Side-chain changes in a minibinder against a Rieske 2Fe-2S domain

The binder covers a surface made mostly of loops on a Rieske 2Fe-2S domain-containing protein from the Terrabacteria group. Arginines and lysines are plentiful there, interspersed with histidine, proline, tryptophan and isoleucine. All structures and effects described here come from computation, and none has been measured in an experiment.

Target sequence: MSTDAAAPATTGHVVCPVSELPPGTRRVVSVGDTQIGVFNVAGEFYALRNRCPHKGGALCEGPITGTTLPTSNRTYTYGRSGEIVRCAWHGWEFEIATGVAIVDPRIRTKSYPVTVDDDQVVVHL

Starting binder, 64 residues: NRDFDRFMLTFDKITSPDDQEEAAERFMFRWLDVNERKGLLTEDYYWGFMDLMDGLWDRIEAGR

This is the structural model for those sequences.
Amino acid sequence: MSTDAAAPATTGHVVCPVSELPPGTRRVVSVGDTQIGVFNVAGEFYALRNRCPHKGGALCEGPITGTTLPTSNRTYTYGRSGEIVRCAWHGWEFEIATGVAIVDPRIRTKSYPVTVDDDQVVVHL
Amino acid sequence: NRDFDRFMLTFDKITSPDDQEEAAERFMFRWLDVNERKGLLTEDYYWGFMDLMDGLWDRIEAGR
Repeated sequence: MSTDAAAPATTGHVVCPVSELPPGTRRVVSVGDTQIGVFNVAGEFYALRNRCPHKGGALCEGPITGTTLPTSNRTYTYGRSGEIVRCAWHGWEFEIATGVAIVDPRIRTKSYPVTVDDDQVVVHL
Repeated sequence: NRDFDRFMLTFDKITSPDDQEEAAERFMFRWLDVNERKGLLTEDYYWGFMDLMDGLWDRIEAGR
């Protein structure tokens, strides 16, 4: 027996075949009035609202990057390549997996579940 | 949200979109600081506030 009816108020929206969203890439889609960026990060799929919470920029259209990381001796290194999306408006960096801003982790954008159903990437909202 | 409603009284007097944007940004960070310090920054309260801010960013953009 399917338990799909137990999930409140979500509907699956097919984005594309898995083969069309290879690692390190994103696709921005519209679902009703909402724009959503769907990302493949090293074989895992994530979806973020295409809206920077800072000042409303098109977050998911920005570059997919890494970020500068502090070390224990107060030096810095570059890491997490492919895990970050940077808003082009004011350069705010967000973890793709969580939607959380790097500069202030209290700030985050909406994220949505993504599944792979019959080789299709499906976002649920 | 009483803090947002109070802020809007000030915001409604600002005519420049750049000044509106700056004021809204300062308010957002102040709101986060205050409510985090008071332990009031629950998921529902955060998202409710951010929905209000989304509307405000749209309003500022529309006035450019």

At the start, helix 2 of the binder lies across target residues H54, K55, W92, R106 and I107. Helix 3 meets the target's R49, R51, P53 to K55 and I107 to K110. Each mutant is made from, and compared with, the best design so far, called the template.

1. E21S, in helix 2, is predicted to improve binding. The glutamate lay against the target's K55 and formed a salt bridge with it, whereas the serine makes a hydrogen bond to that lysine. The binder's D54 also comes to rest against target R51. The lost ion pair may have been worth little, since the binder's E25 already paired with the same lysine. This mutant becomes the template.

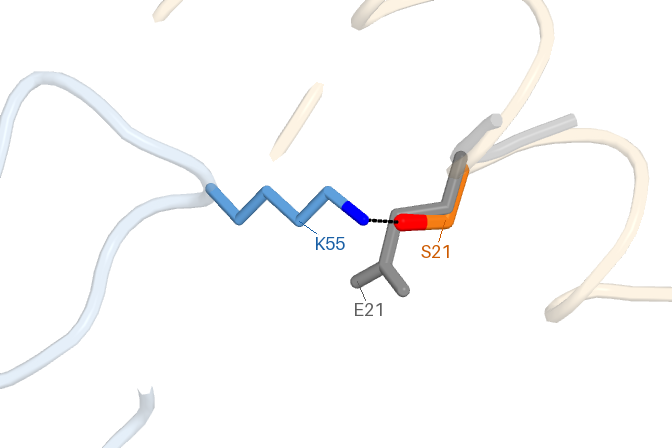
E21S beside the target's K55, with the old side chain in gray, the new one in orange and target residues in blue. In every panel, a dashed line is a polar contact in that particular model; only those that persist from model to model count as bonds in the text.

2. With Y46L, in helix 3, predicted affinity falls. The tyrosine lay along target R108 and hydrogen-bonded to its backbone. Leucine touches both R106 and R108 but has no hydroxyl to make that bond. The binder's L32 and L41 gain contact with R106, while its M50 leaves target P53. The missing hydrogen bond is a plausible cost, and the template is retained.

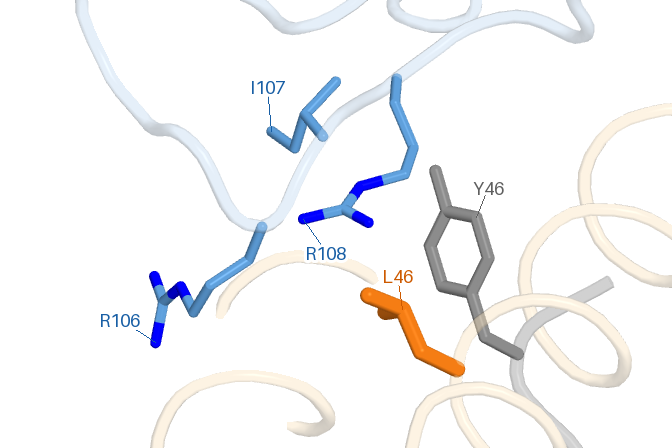
Y46L with target residues R106, I107 and R108.

3. The helix 2 mutant D33K scores below the template. The aspartate formed a salt bridge with the target's R106, which the lysine only grazes. Placing a positive charge beside an arginine probably replaces attraction with repulsion, and D33 stays.

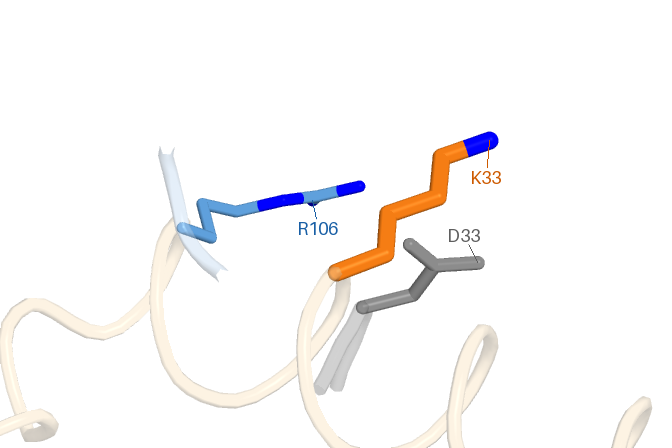
D33K next to the target's R106.

4. Y46L and D54G together, both in helix 3, have a positive predicted effect. Leucine again trades the backbone hydrogen bond for contact with target R106 and R108. Glycine gives up the aspartate's salt bridges to target R49 and R51 and its backbone hydrogen bond to R51. Elsewhere, the binder's M28 and F29 settle against target H54, and M28 also reaches I107. Because Y46L alone scored lower, the gain appears to depend on D54G, at least alongside the leucine. Removing this side chain may let the helices seat better. Both changes enter the template.

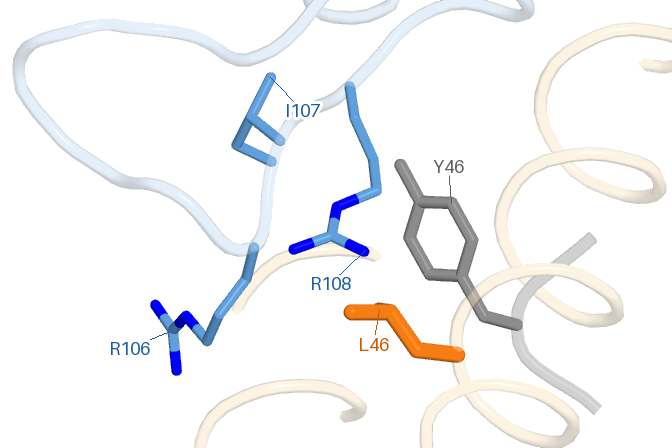
The Y46L change of the double mutant, with target R106, I107 and R108.

5. A binder carrying L32A and E36Q in helix 2 is far less likely to bind, by the model. In the template, L32 rests against target R106 and E36 forms a salt bridge with it. The mutant cannot be placed reliably on the target, so its contacts are unknown. Losing nonpolar bulk and negative charge around one arginine could be responsible, but the two effects cannot be separated. Neither change is kept.

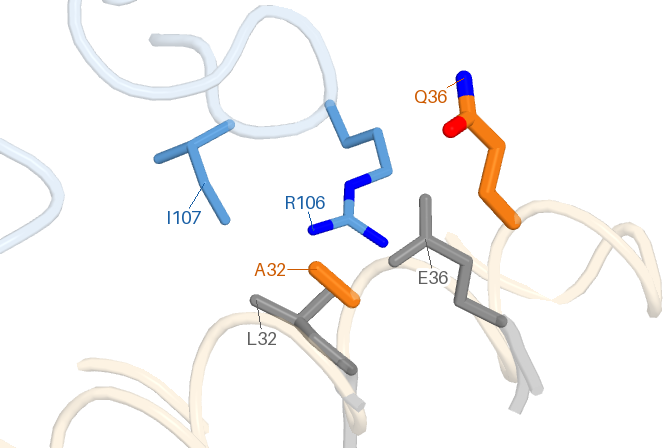
L32A and E36Q near target residues R106 and I107.

6. S21P is predicted to impair binding severely. The serine has only marginal contact with target K55 in this template, yet the proline mutant yields no trustworthy complex. Proline lacks the amide hydrogen used in helical hydrogen bonding, so a disturbance of helix 2 is more plausible than a lost contact. Serine remains.

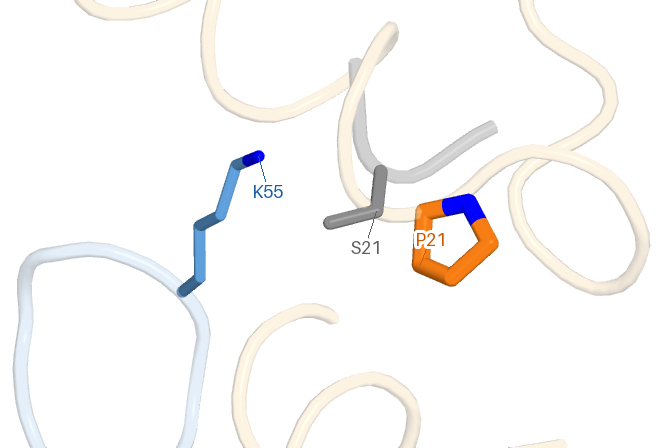
S21P laid onto the earlier design's pose, beside target K55.

7. Predicted affinity falls sharply with G54N. Where the glycine scarcely met target R51, the asparagine presses against R49. The binder's W57 gains contact with R51 as its D58 loses close contact there. An added contact is thus no guarantee of improvement, and the result suggests that helix 3 fits best without a side chain here. The change is discarded.

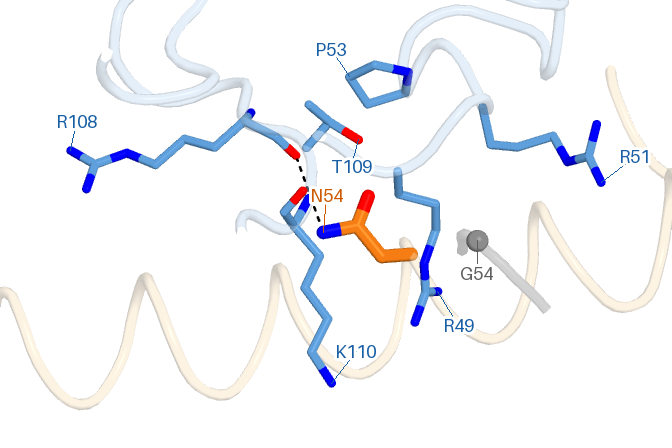
G54N among target residues R49, R51, P53 and R108 to K110.

8. F29W, in helix 2, scores far below the template. The phenylalanine sits against the target's H54, W92 and I107. Tryptophan keeps W92 and I107 but loses the histidine. The larger ring probably fits this partly nonpolar patch poorly, and it is not adopted.

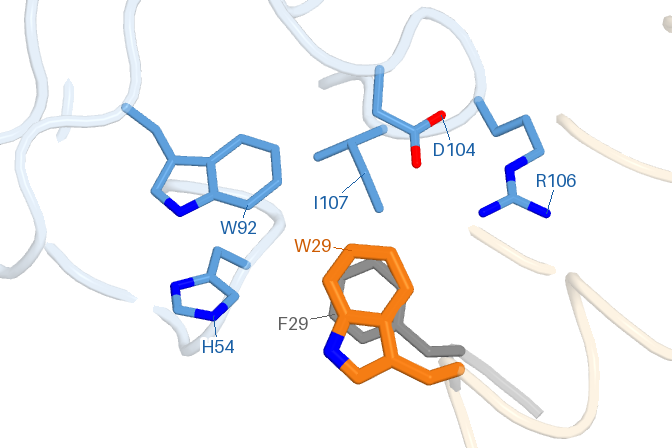
F29W with target H54, W92, D104, R106 and I107.

9. F29L leaves predicted binding about the same. Of the phenylalanine's partners, leucine retains only a faint contact with target I107. The binder's L32 takes up contact with that isoleucine as M28 releases it. The site therefore seems to tolerate a smaller nonpolar residue better than a larger one. With no clear gain, the template keeps F29.

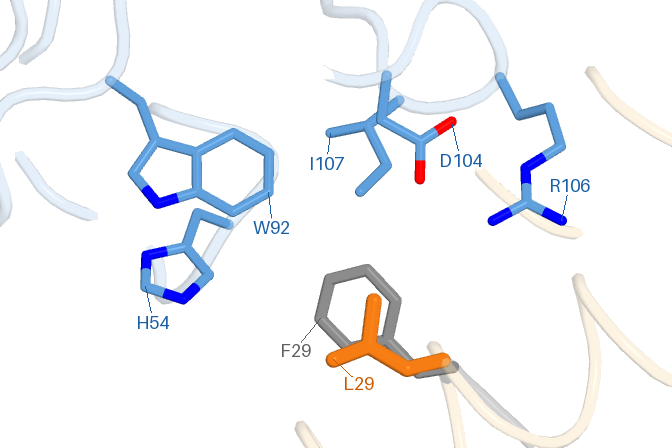
F29L with target H54, W92, D104, R106 and I107.

10. For S21D the predicted effect is strongly negative. Unlike the serine, the aspartate lies against target K55 and forms a salt bridge with it. The binder's D51 also pairs with target R49, but its F29 loses target H54 and its D58 loses close contact with R51. These contacts do not readily explain so large a drop, although serine has now outscored both acidic residues at this position, and it stays.

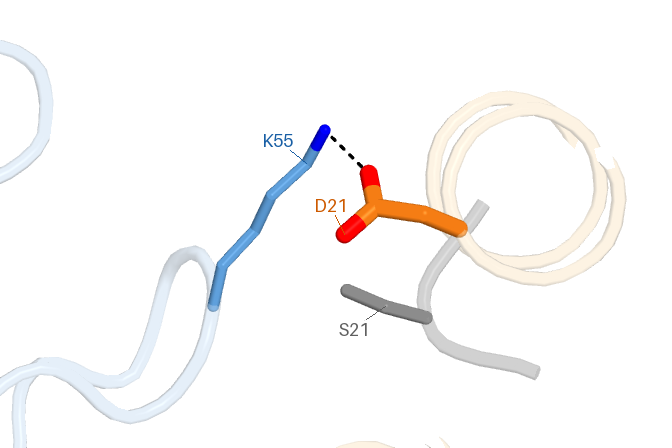
S21D beside the target's K55.

11. D33Y makes the binder much less likely to bind, by the model. The salt bridge to target R106 disappears, and the tyrosine hardly reaches the arginine. The binder's M28 and F29 also part from target H54. Taken with D33K, this points to a need for the negative charge, and the aspartate is kept.

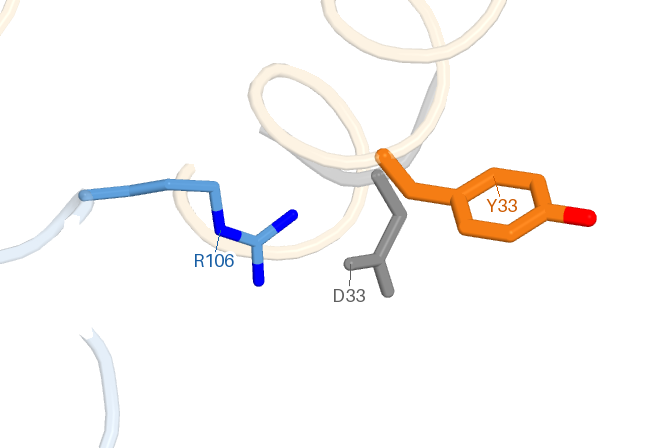
D33Y next to the target's R106.

12. The helix 3 change G55P is predicted to impair binding greatly. Neither glycine nor proline does more than brush target R51. The differences lie elsewhere, including lost contacts between binder M28 and target I107, binder F29 and target H54, and binder L46 and target R108. Proline probably distorts the helix and shifts the wider interface. The template is unchanged.

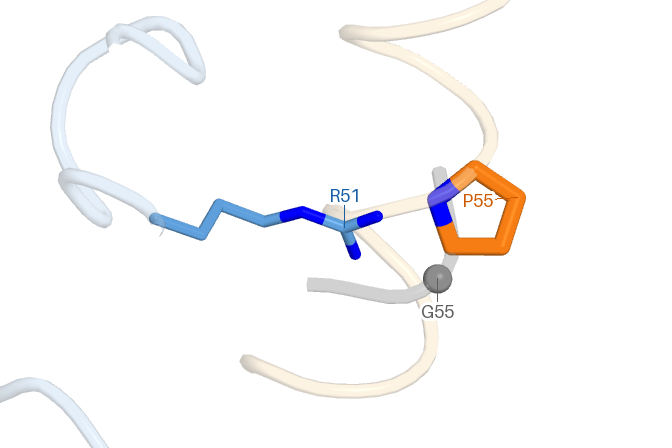
G55P near the target's R51.

13. With L32E, predicted affinity falls steeply. The leucine lay against target R106, and no dependable binding arrangement emerges for the glutamate. An acid might seem a natural partner for arginine, but this position probably needs a nonpolar group against the arginine's hydrocarbon stem. The target's nearby D104 may also repel a carboxylate. L32 is retained.

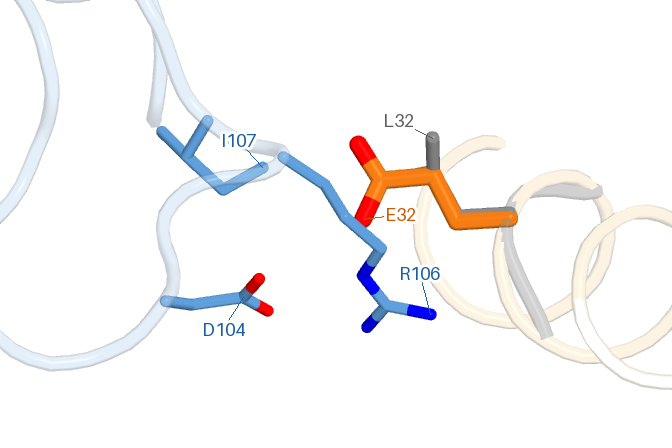
L32E laid onto the earlier design's pose, with target D104, R106 and I107.

14. The helix 3 double mutant E43Q and G54Y scores far below the template. Glutamine loses the glutamate's salt bridge to target R108 and finds no lasting partner. Tyrosine, unlike glycine, lies against target R49, R51 and P53 and hydrogen-bonds to T109 and the R51 backbone. Meanwhile, the binder's M28, F29 and L46 lose target I107, H54 and R106, respectively. Crowding at binder position 54 would agree with G54N, but the lost salt bridge may also contribute. Both changes are dropped.

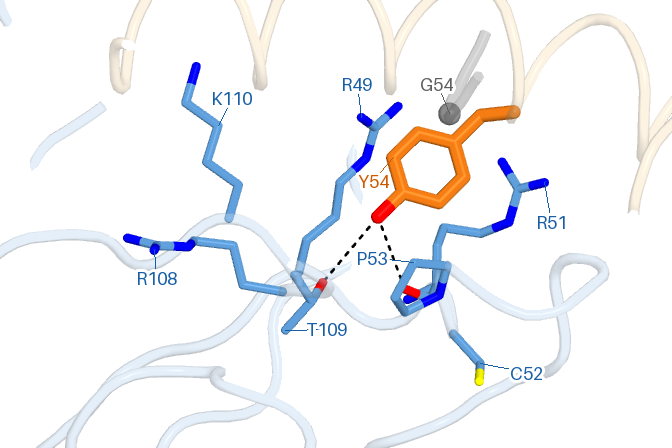
The G54Y change of the double mutant, with target R49, R51 to P53 and R108 to K110.

15. M28F, in helix 2, has a large negative predicted effect. Methionine touches both H54 and I107 of the target, while phenylalanine keeps only I107. A flexible chain may span these residues in a way that a rigid ring cannot. Methionine stays.

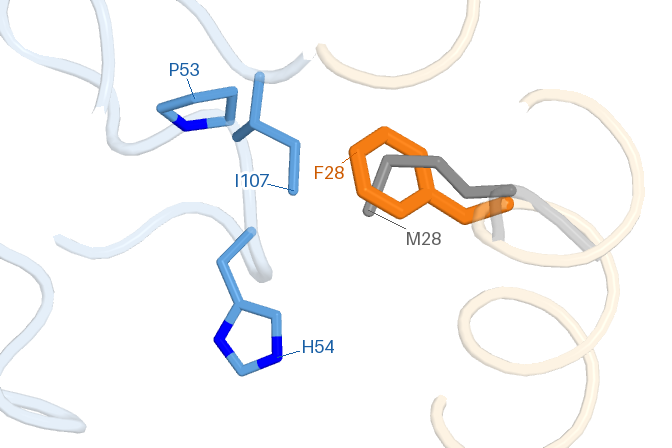
M28F with target P53, H54 and I107.

16. Predicted affinity rises with G55D. In place of the glycine's slight contact with target R51, the aspartate forms a salt bridge with R49. The binder's G54 gains a backbone hydrogen bond to R49, and its W57 settles against R51 and P53. These gains appear to outweigh some losses, such as the contact of binder W47 with target K110. An acid seems better placed at binder position 55 than it was at 54. This mutant becomes the template.

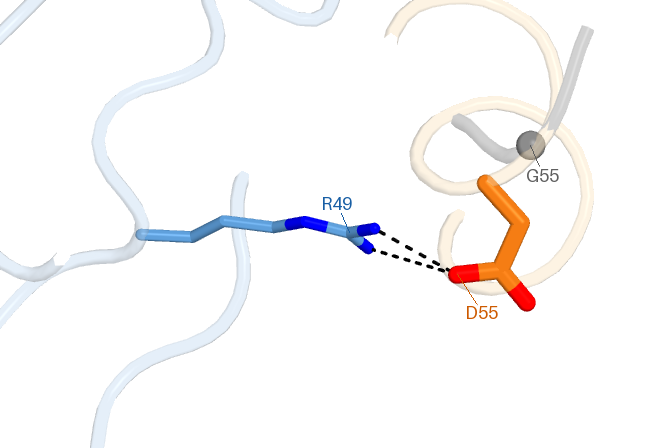
G55D beside the target's R49.

17. E61M, in helix 3, scores about level with the template. The glutamate lies against target R51 and W89, and methionine keeps those contacts while adding G56. The binder's M28 and F29 leave target H54, while M28 and M50 gain P53. Side-chain length may matter more than charge here. The template keeps E61.

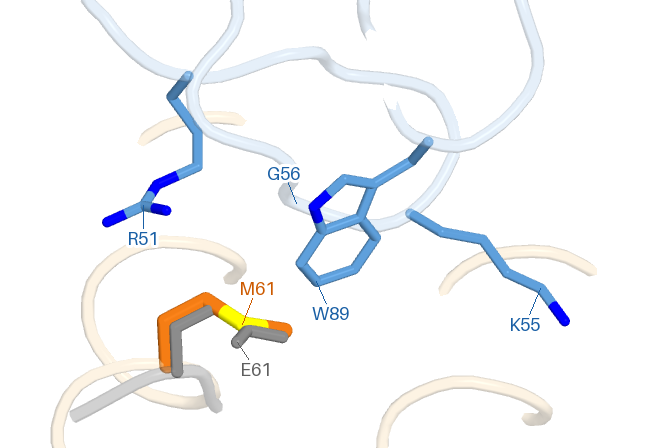
E61M with target R51, K55, G56 and W89.

The best design overall is mutant 16, which carries E21S, Y46L, D54G and G55D. It scores far above the starting binder, and its interface is predicted with confidence.

Final binder: NRDFDRFMLTFDKITSPDDQSEAAERFMFRWLDVNERKGLLTEDYLWGFMDLMGDLWDRIEAGR

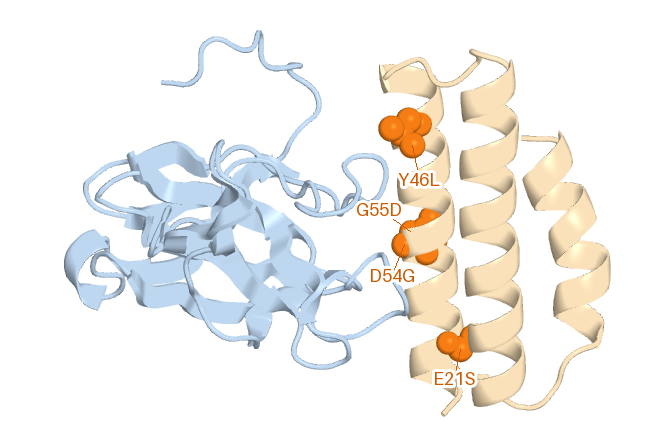
The final complex, with the target in pale blue, the binder in pale orange and the side chains that differ from the start as orange spheres.

The predictions favor a binder that meets this target's arginines with well-placed acids and covers the surface between them with nonpolar groups. On helix 2, that means binder D33 and L32 against target R106, flexible M28 across target H54 and I107, and phenylalanine or leucine at binder position 29. On helix 3, glycine is favored at 54, followed by an aspartate at 55 that reaches target R49. Position 61 accepts glutamate or methionine, and leucine at 46 is supported only together with G54. Binder E25, E36, E43, D58, W47 and W57 also contribute contacts, though none was changed alone.

The predictions disfavor proline at binder positions 21 and 55, a larger ring at 29, phenylalanine at 28, and loss of the acid at 33. They also argue against adding acids indiscriminately to face this basic surface, since serine is preferred at 21, leucine at 32 and glycine at 54.